# A nanobody against enoyl-CoA hydratase

The nanobody covered a surface of Oikopleura dioica enoyl-CoA hydratase formed by a β-strand, its adjoining loops and nearby helices. These structures and binding effects may be reasonable, but all were computed and none was measured.

Target sequence: MNTTTYGAGEVDQALQKISGDEDLTVAAITGTGKYFTSGNDMGDGMKRMMAQNTKTFAALVDTLIDFEKPLAALVNGPAIGIGVTILPHADFVWSSDDATFRTPFTQIGLVPEACSSYLLPQILGSSNANEILLFGTTFTAQELQKLGLVSRIFEKEGFLNASMEALASLSVLPPQSMGLGKSLIKSEKVREILHQNECEVLSTRYTSDEVIEAVMRFNSRK

Starting nanobody: QVQLQESGGGLVQAGSSLRLACAATGSTFGILSMGWYRQAPGKQRGMVAIISSDGKTNYADSVKGRFTISRDNAKNTVYLQMNSLKPEDTATYYCHAGHSLTLPSWILLLVYWGQGTQVTVSS

Here is the predicted structure of the unmutated complex.
């Protein structure tokens, strides 16, 4: 089963380490297998892991807010939960043509994370944002391209090679202008929403009856 | 931290050959692809040849049959053998490396460039 942090702590540490590398021109994040992210794991000890997830995801989002190098998200397959809510923090999102996107927060008794409660309504409009964030509706790469979360779609076959070639041609841009431009584009409100609203509400969810019931349903299916 | 150092550029006559080399140094674990791009004055930087760590190659159509890319994985060095050079091959040739950091559930892909080496082919 996948960990509830999805390696977010390791990504956070890696991004902090490389942000000072003068020779780095662009970074991208992608999944390790068929999935971009494989989804939540609801095993024993889930309450403790959910509390650790909140801290780890908040630290990762803070790092993404401060990351000055170009950063792309290359969605190579299904994206679930944090794999969707992290996407607005990349400078752009490219996707394979068969990728799907869903956030089943309500189904597991949780609430939106990674500042998605603020960012996704701005990107998708409230009707689409509520469908994905509250009702767990699955969106396609093509639908999210029309809505503006995804900017390019590549064929599934050869996705990584094609996207890396396109990324390399973009990486020859002036680095100081890139960093300053990103800081002008980014909203100062993201850090406030993350720490003052979302993290506070999420911290109340881990002991809720709805989360406990969701964990019991998941375990009984096994 | 990866650093790329190119060598082997110069001025040659049309029909001549040159061999470019690019050595990757520093934290070279996880280098997946290396290759060469070139940029002529007033033009955009374009792919010339790329070789993956498993030896698969990809060439621009304009150089197929004349250029050969190879790599020494032990030294993290890529070579470009350029035969039958033409004036239109005149450009600054840049070494490129794609570096992969494999993490739990995620991969970070990192793009590095060398400073470039000039190749000038006179008619």
């Amino acid at each position: 089963m996948n960990t509830t942090t999805y390696g977010a702590g390791e990504v956070d540490q890696a991004l902090q380490k490389i942000s000072g590398d003068e020779d780095l021109t662009v970074a991208a994040i992608t999944g390790t297998g068929k999935y971009f992210t494989s989804g939540n794991d609801m095993g024993d000890g889930m309450k403790r892991m959910m509390a650790q997830n909140t801290k780890t995801f908040a630290a990762l989002v803070d790092t993404l807010i401060d990351f000055e190098k170009p950063l792309a998200a290359l969605v190579n397959g299904p994206a679930i939960g944090i794999g969707v809510t992290i996407l607005p923090h990349a400078d752009f999102v490219w996707s394979s043509d068969d990728a799907t996107f869903r956030t089943p927060f309500t189904q597991i008794g949780l609430v939106p994370e990674a500042c998605s409660s603020y960012l996704l309504p701005q990107i998708l409009g409230s009707s689409n944002a509520n469908e994905i964030l509250l009702f767990g509706t699955t969106f396609t790469a093509q639908e999210l391209q029309k809505l503006g979360l995804v900017s390019r779609i590549f064929e599934k076959e050869g996705f990584l090679n094609a996207s890396m070639e396109a990324l390399a041609s973009l990486s020859v841009l002036p680095p100081q202008s890139m960093g300053l431009g990103k800081s002008l584009i980014k909203s100062e409100k993201v850090r406030e929403i993350l720490h003052q609203n979302e993290c506070e509400v999420l911290s109340t969810r881990y002991t809720s009856d709805e989360v406990i019931e969701a964990v019991m349903r998941f375990n009984s299916r096994k | 931290q990866v650093q790329l150092q190119e060598s082997g550029g110069g001025l040659v006559q049309a029909g001549s050959s040159l061999r470019l080399a690019c050595a990757a140094t520093g934290s070279t674990f996880g280098i997946l692809s290396m290759g060469w791009y070139r940029q002529a004055p007033g033009k955009q930087r374009g792919m010339v040849a790329i070789i993956s760590s498993d030896g698969k190659t990809n060439y621009a159509d304009s150089v197929k049959g004349r250029f050969t890319i190879s790599r020494d994985n032990a030294k993290n060095t890529v070579y470009l053998q350029m035969n039958s050079l033409k004036p239109e091959d005149t450009a600054t040739y840049y070494c490129h490396a794609g570096h992969s950091l494999t993490l739990p559930s995620w991969i970070l892909l990192l793009v590095y460039w060398g400073q470039g080496t000039q190749v000038t082919v006179s008619s």

Numbering runs sequentially along each chain, without an antibody scheme. The binder's CDR3 loop paired with the target strand from Thr25 to Thr30 through backbone hydrogen bonds. Each design was made from, and compared with, the best one so far, called the baseline.

## Design 1

Ser105Gly/Ile107Thr was predicted to boost binding and became the baseline. Ser105 had rested against target Tyr6, whereas glycine formed a backbone hydrogen bond with target Thr32. Thr107 kept isoleucine's backbone bond to target Thr30 and turned packing against Thr32 into hydrogen bonding. Binder Leu103 and Trp106 also bonded to Thr32. This polar network probably helped, though neither replacement was tested alone.

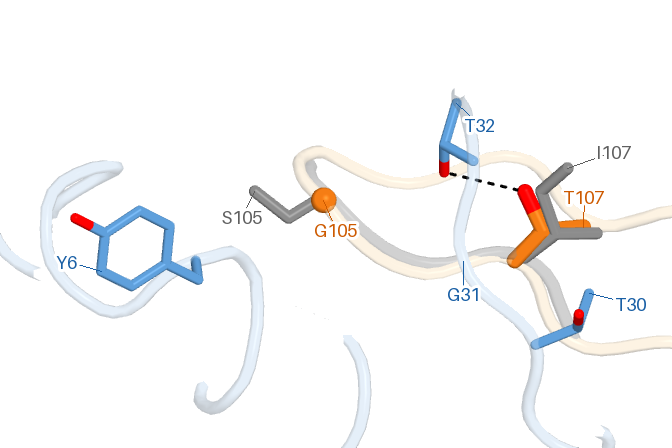
Ser105Gly/Ile107Thr beside target Tyr6, Thr30 and Thr32, with old side chains gray, new ones orange and target residues blue. These views use one predicted model apiece and draw its polar contacts as dashes; the description keeps to bonds found in a majority of the models.

## Design 2

Leu108Arg/Tyr112Asn was strongly disfavored by the calculation. Leu108 had packed against target Ala14, Leu15 and Ile29, and Tyr112 had hydrogen-bonded to target Asp21. The variant could not be placed reliably, so its contacts were unknown. Burying a charge among nonpolar residues was one plausible cost.

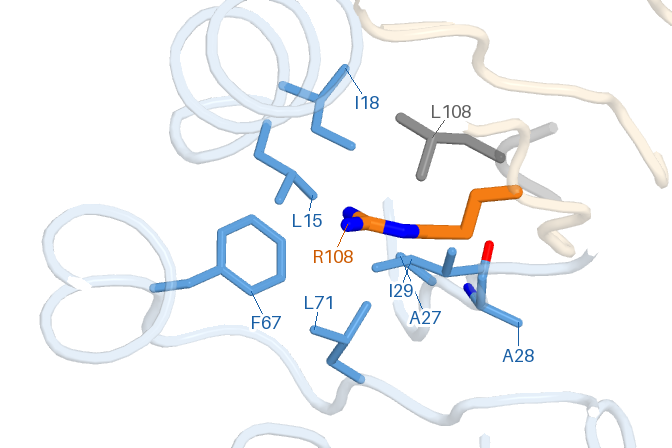
Leu108Arg overlaid on the baseline pose, near target Leu15, Ile18 and Ile29.

## Design 3

Gly98Leu/Trp106Leu was predicted to be neutral. Leu106 retained target Val11 and Ile29 but lost tryptophan's reach to Phe36, Ile82 and Ile86. Leu98 added a contact with target Met164, which may have compensated.

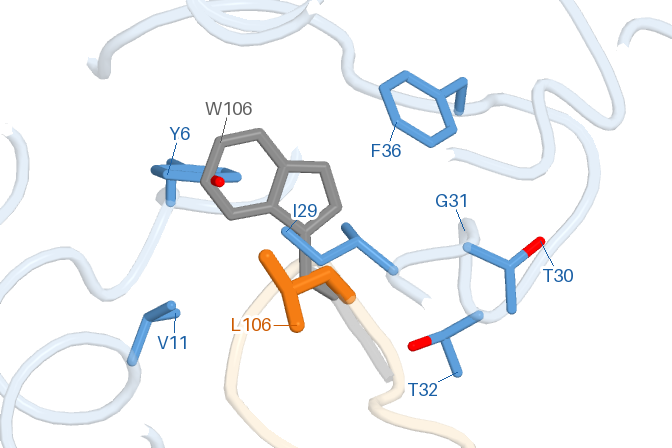
Trp106Leu among target Val11, Ile29 and Phe36.

## Design 4

Pro104Ala/Gly105Glu came out level with the baseline in the prediction. Ala104 exchanged proline's packing against target Glu10 for a backbone hydrogen bond. Glu105 touched target Tyr6 and Gly7 and kept the backbone bond to Thr32, which therefore did not require glycine.

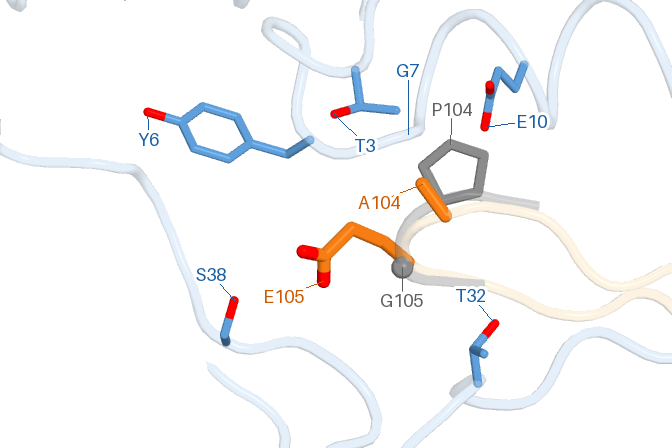
Pro104Ala/Gly105Glu near target Tyr6, Glu10 and Thr32.

## Design 5

Gly105Ser/Trp106Leu was predicted to diminish binding. Ser105 only grazed the target and lacked the backbone bond to its Thr32. Leu106 again fell short of target Ile82 and Ile86. Since this leucine had been tolerated alongside Leu98, its effect seemed to depend on the accompanying replacement.

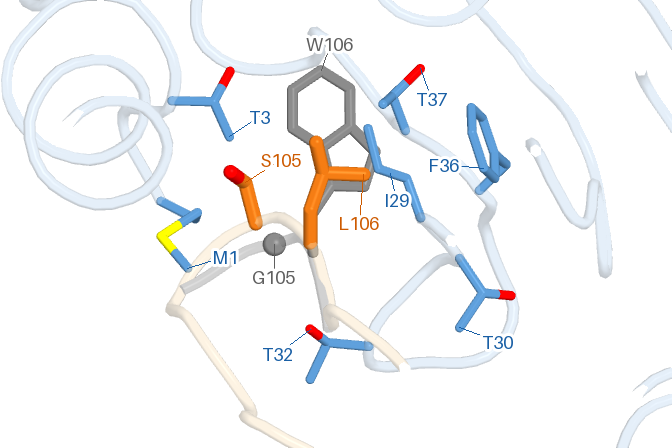
Gly105Ser/Trp106Leu beside target Ile29, Thr32 and Phe36.

## Design 6

Leu108Gln/Leu110Met came out far behind in the prediction. Gln108 kept target Ala14 but lost Leu15 and Ile29, while Met110 kept target Ile18 and Leu24 but lost Ala27. As with arginine, a polar side chain at 108 probably suited this hydrophobic patch poorly, although methionine may have contributed.

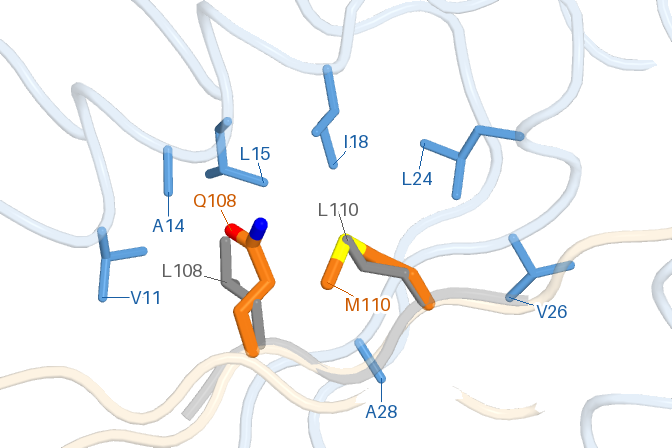
Leu108Gln/Leu110Met among target Ala14, Leu15, Ile18 and Leu24.

## Design 7

Leu103Ser/Leu109Met left predicted binding about the same. Ser103 gave up target Val11 but still bonded to Thr32. Met109 lost target Leu160 yet preserved the backbone bond to Ala28 and the packing against Thr30 and Met164, as a similarly sized nonpolar residue might.

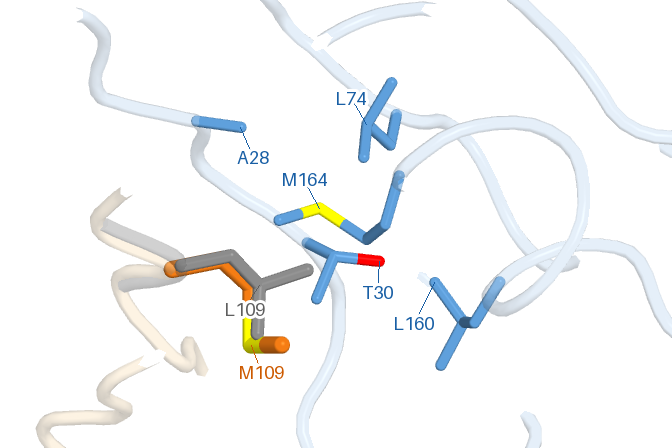
Leu109Met near target Ala28, Thr30 and Met164.

## Design 8

Gly105Pro/Thr107Leu was predicted to be deleterious. Both positions lost their hydrogen bonds to target Thr32, as did binder Leu103 and Trp106. Proline has no backbone NH and leucine no hydroxyl, which plausibly explained the loss of this network.

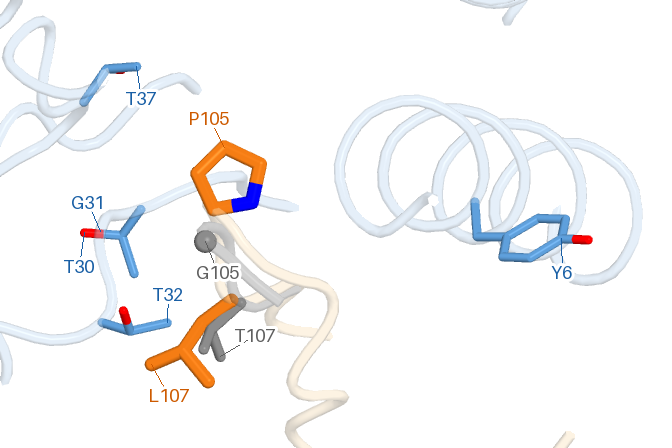
Gly105Pro/Thr107Leu beside target Thr30, Gly31 and Thr32.

## Design 9

Gly105Ser/Trp106Val was neither favored nor disfavored by the calculation. Of tryptophan's broad packing, valine retained only target Val11, but both new residues kept their backbone bonds to target Thr32. Set against design 5, this suggested that those bonds mattered more than bulk at 106.

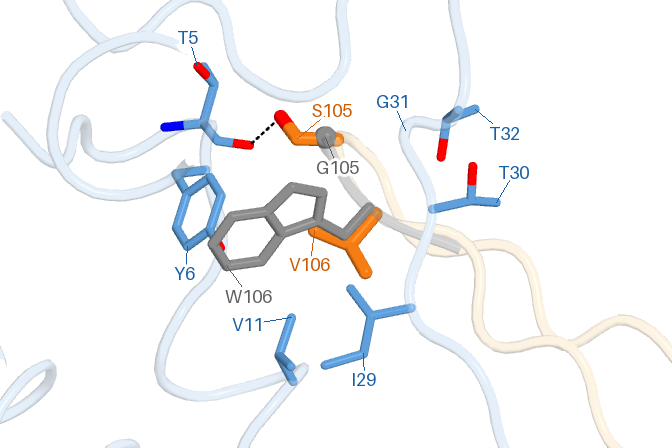
Gly105Ser/Trp106Val near target Val11, Ile29 and Thr32.

## Design 10

Ser52Tyr/Leu108Ile came out ahead in the prediction and was carried forward. In CDR2, Ser52 had made no consistent contact, whereas the longer tyrosine reached target Asn161 and hydrogen-bonded to Glu165. Binder Ile50 and Asn58 also engaged that glutamate. Ile108 stayed hydrophobic, trading target Ile29 for Val11. Either replacement could have supplied the gain.

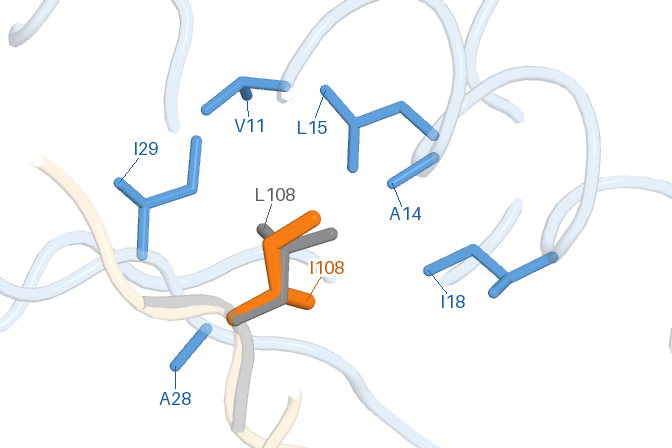
Leu108Ile among target Val11, Ala14, Leu15 and Ile29.

## Design 11

Tyr52Phe/His99Tyr was predicted to be beneficial and became the baseline. Phe52 stayed against target Asn161 but, lacking a hydroxyl, lost the bond to Glu165. Neither residue at 99 made lasting contact. Elsewhere, binder Leu32 met target Leu160 and Met164, and binder Tyr37 bonded to target Ser169. The replaced residues' own contacts did not explain the gain; better seating on this helix might.

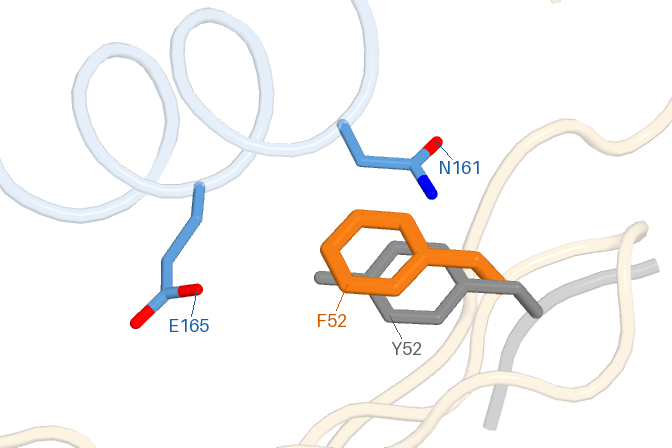
Tyr52Phe beside target Asn161 and Glu165.

## Design 12

Leu109Phe/Tyr112Pro was much less likely to bind, by the model. Phe109 kept its backbone bond to target Ala28 and added Leu74 and Leu160. Pro112 touched only target Leu24, losing tyrosine's bond to Asp21 and its contact with Asp23. That loss, or proline's rigid backbone, may have outweighed the added packing.

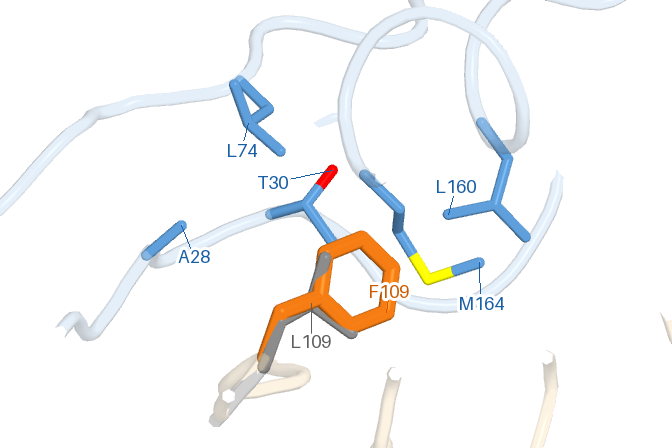
Leu109Phe near target Leu74, Leu160 and Met164.

## Design 13

The calculation disfavored Leu110Lys/Tyr112Leu. Lys110 kept target Leu24 but lost Ile18, and Leu112 no longer held the target's Asp21 loop. Both a charge beside nonpolar residues and the missing tyrosine were plausible costs.

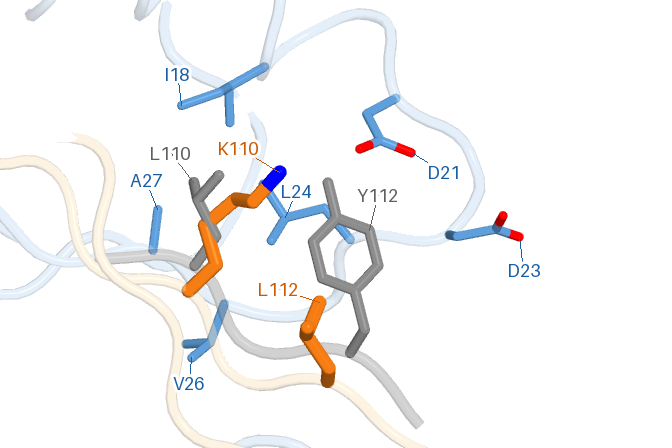
Leu110Lys/Tyr112Leu beside target Ile18, Asp21 and Leu24.

## Design 14

Ile108Leu/Leu109Gly came out behind in the prediction. Leu108 regained target Ile29 in place of Val11. Gly109 kept the backbone bond to target Ala28 but had no side chain to lay against Thr30 and Met164. Strand pairing may have needed that packing, though the reversion at 108 could also have mattered.

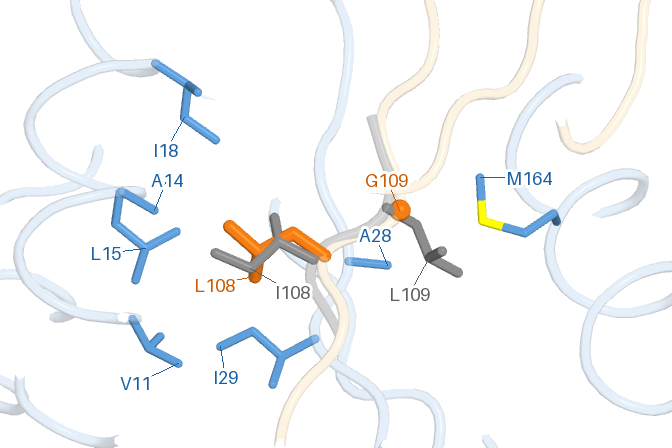
Ile108Leu/Leu109Gly among target Leu15, Ala28, Ile29 and Met164.

## Design 15

Thr102Asp/Tyr112Met was predicted to diminish binding. Thr102 had only brushed target Thr32, and aspartate found no stable partner. Met112 retained target Leu24 but lost Asp21 and Asp23, again suggesting a role for tyrosine's ring and hydroxyl.

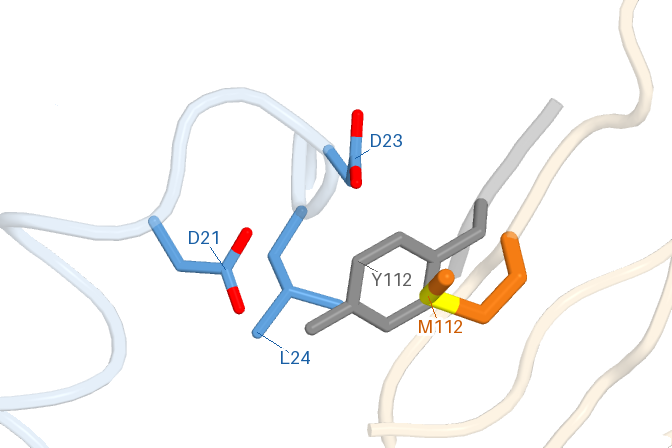
Tyr112Met near target Asp21, Asp23 and Leu24.

## What the target wants from a binder

Design 11 was the best overall, far ahead of the start in the prediction and with a confidently modelled interface. It carried Ser52Phe/His99Tyr/Ser105Gly/Ile107Thr/Leu108Ile.

Final nanobody: QVQLQESGGGLVQAGSSLRLACAATGSTFGILSMGWYRQAPGKQRGMVAIIFSDGKTNYADSVKGRFTISRDNAKNTVYLQMNSLKPEDTATYYCHAGYSLTLPGWTILLVYWGQGTQVTVSS

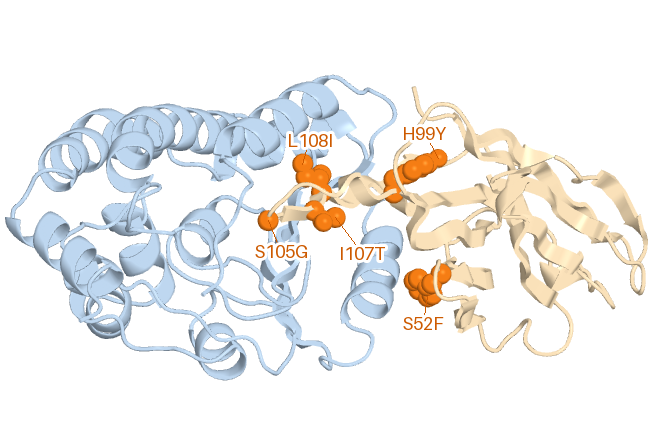
The final complex, with the target pale blue, the binder pale orange and side chains that differ from the start as orange spheres.

The predictions favored a CDR3 that paired with the target strand through binder positions 107, 109 and 111, with threonine at 107 and a backbone at 105 able to bond to target Thr32. They favored nonpolar side chains at binder positions 108 to 110, tyrosine at 112 facing target Asp21, and an aromatic ring at 52 against target Asn161. Binder positions 103 to 106 accepted several replacements, including smaller residues at 106 in some combinations.

The calculation disfavored designs with polar or charged residues at 108, lysine at 110, glycine at 109, proline at 105 with leucine at 107, or any tested replacement of Tyr112. Because replacements always came in pairs, these preferences for single positions remain inferences.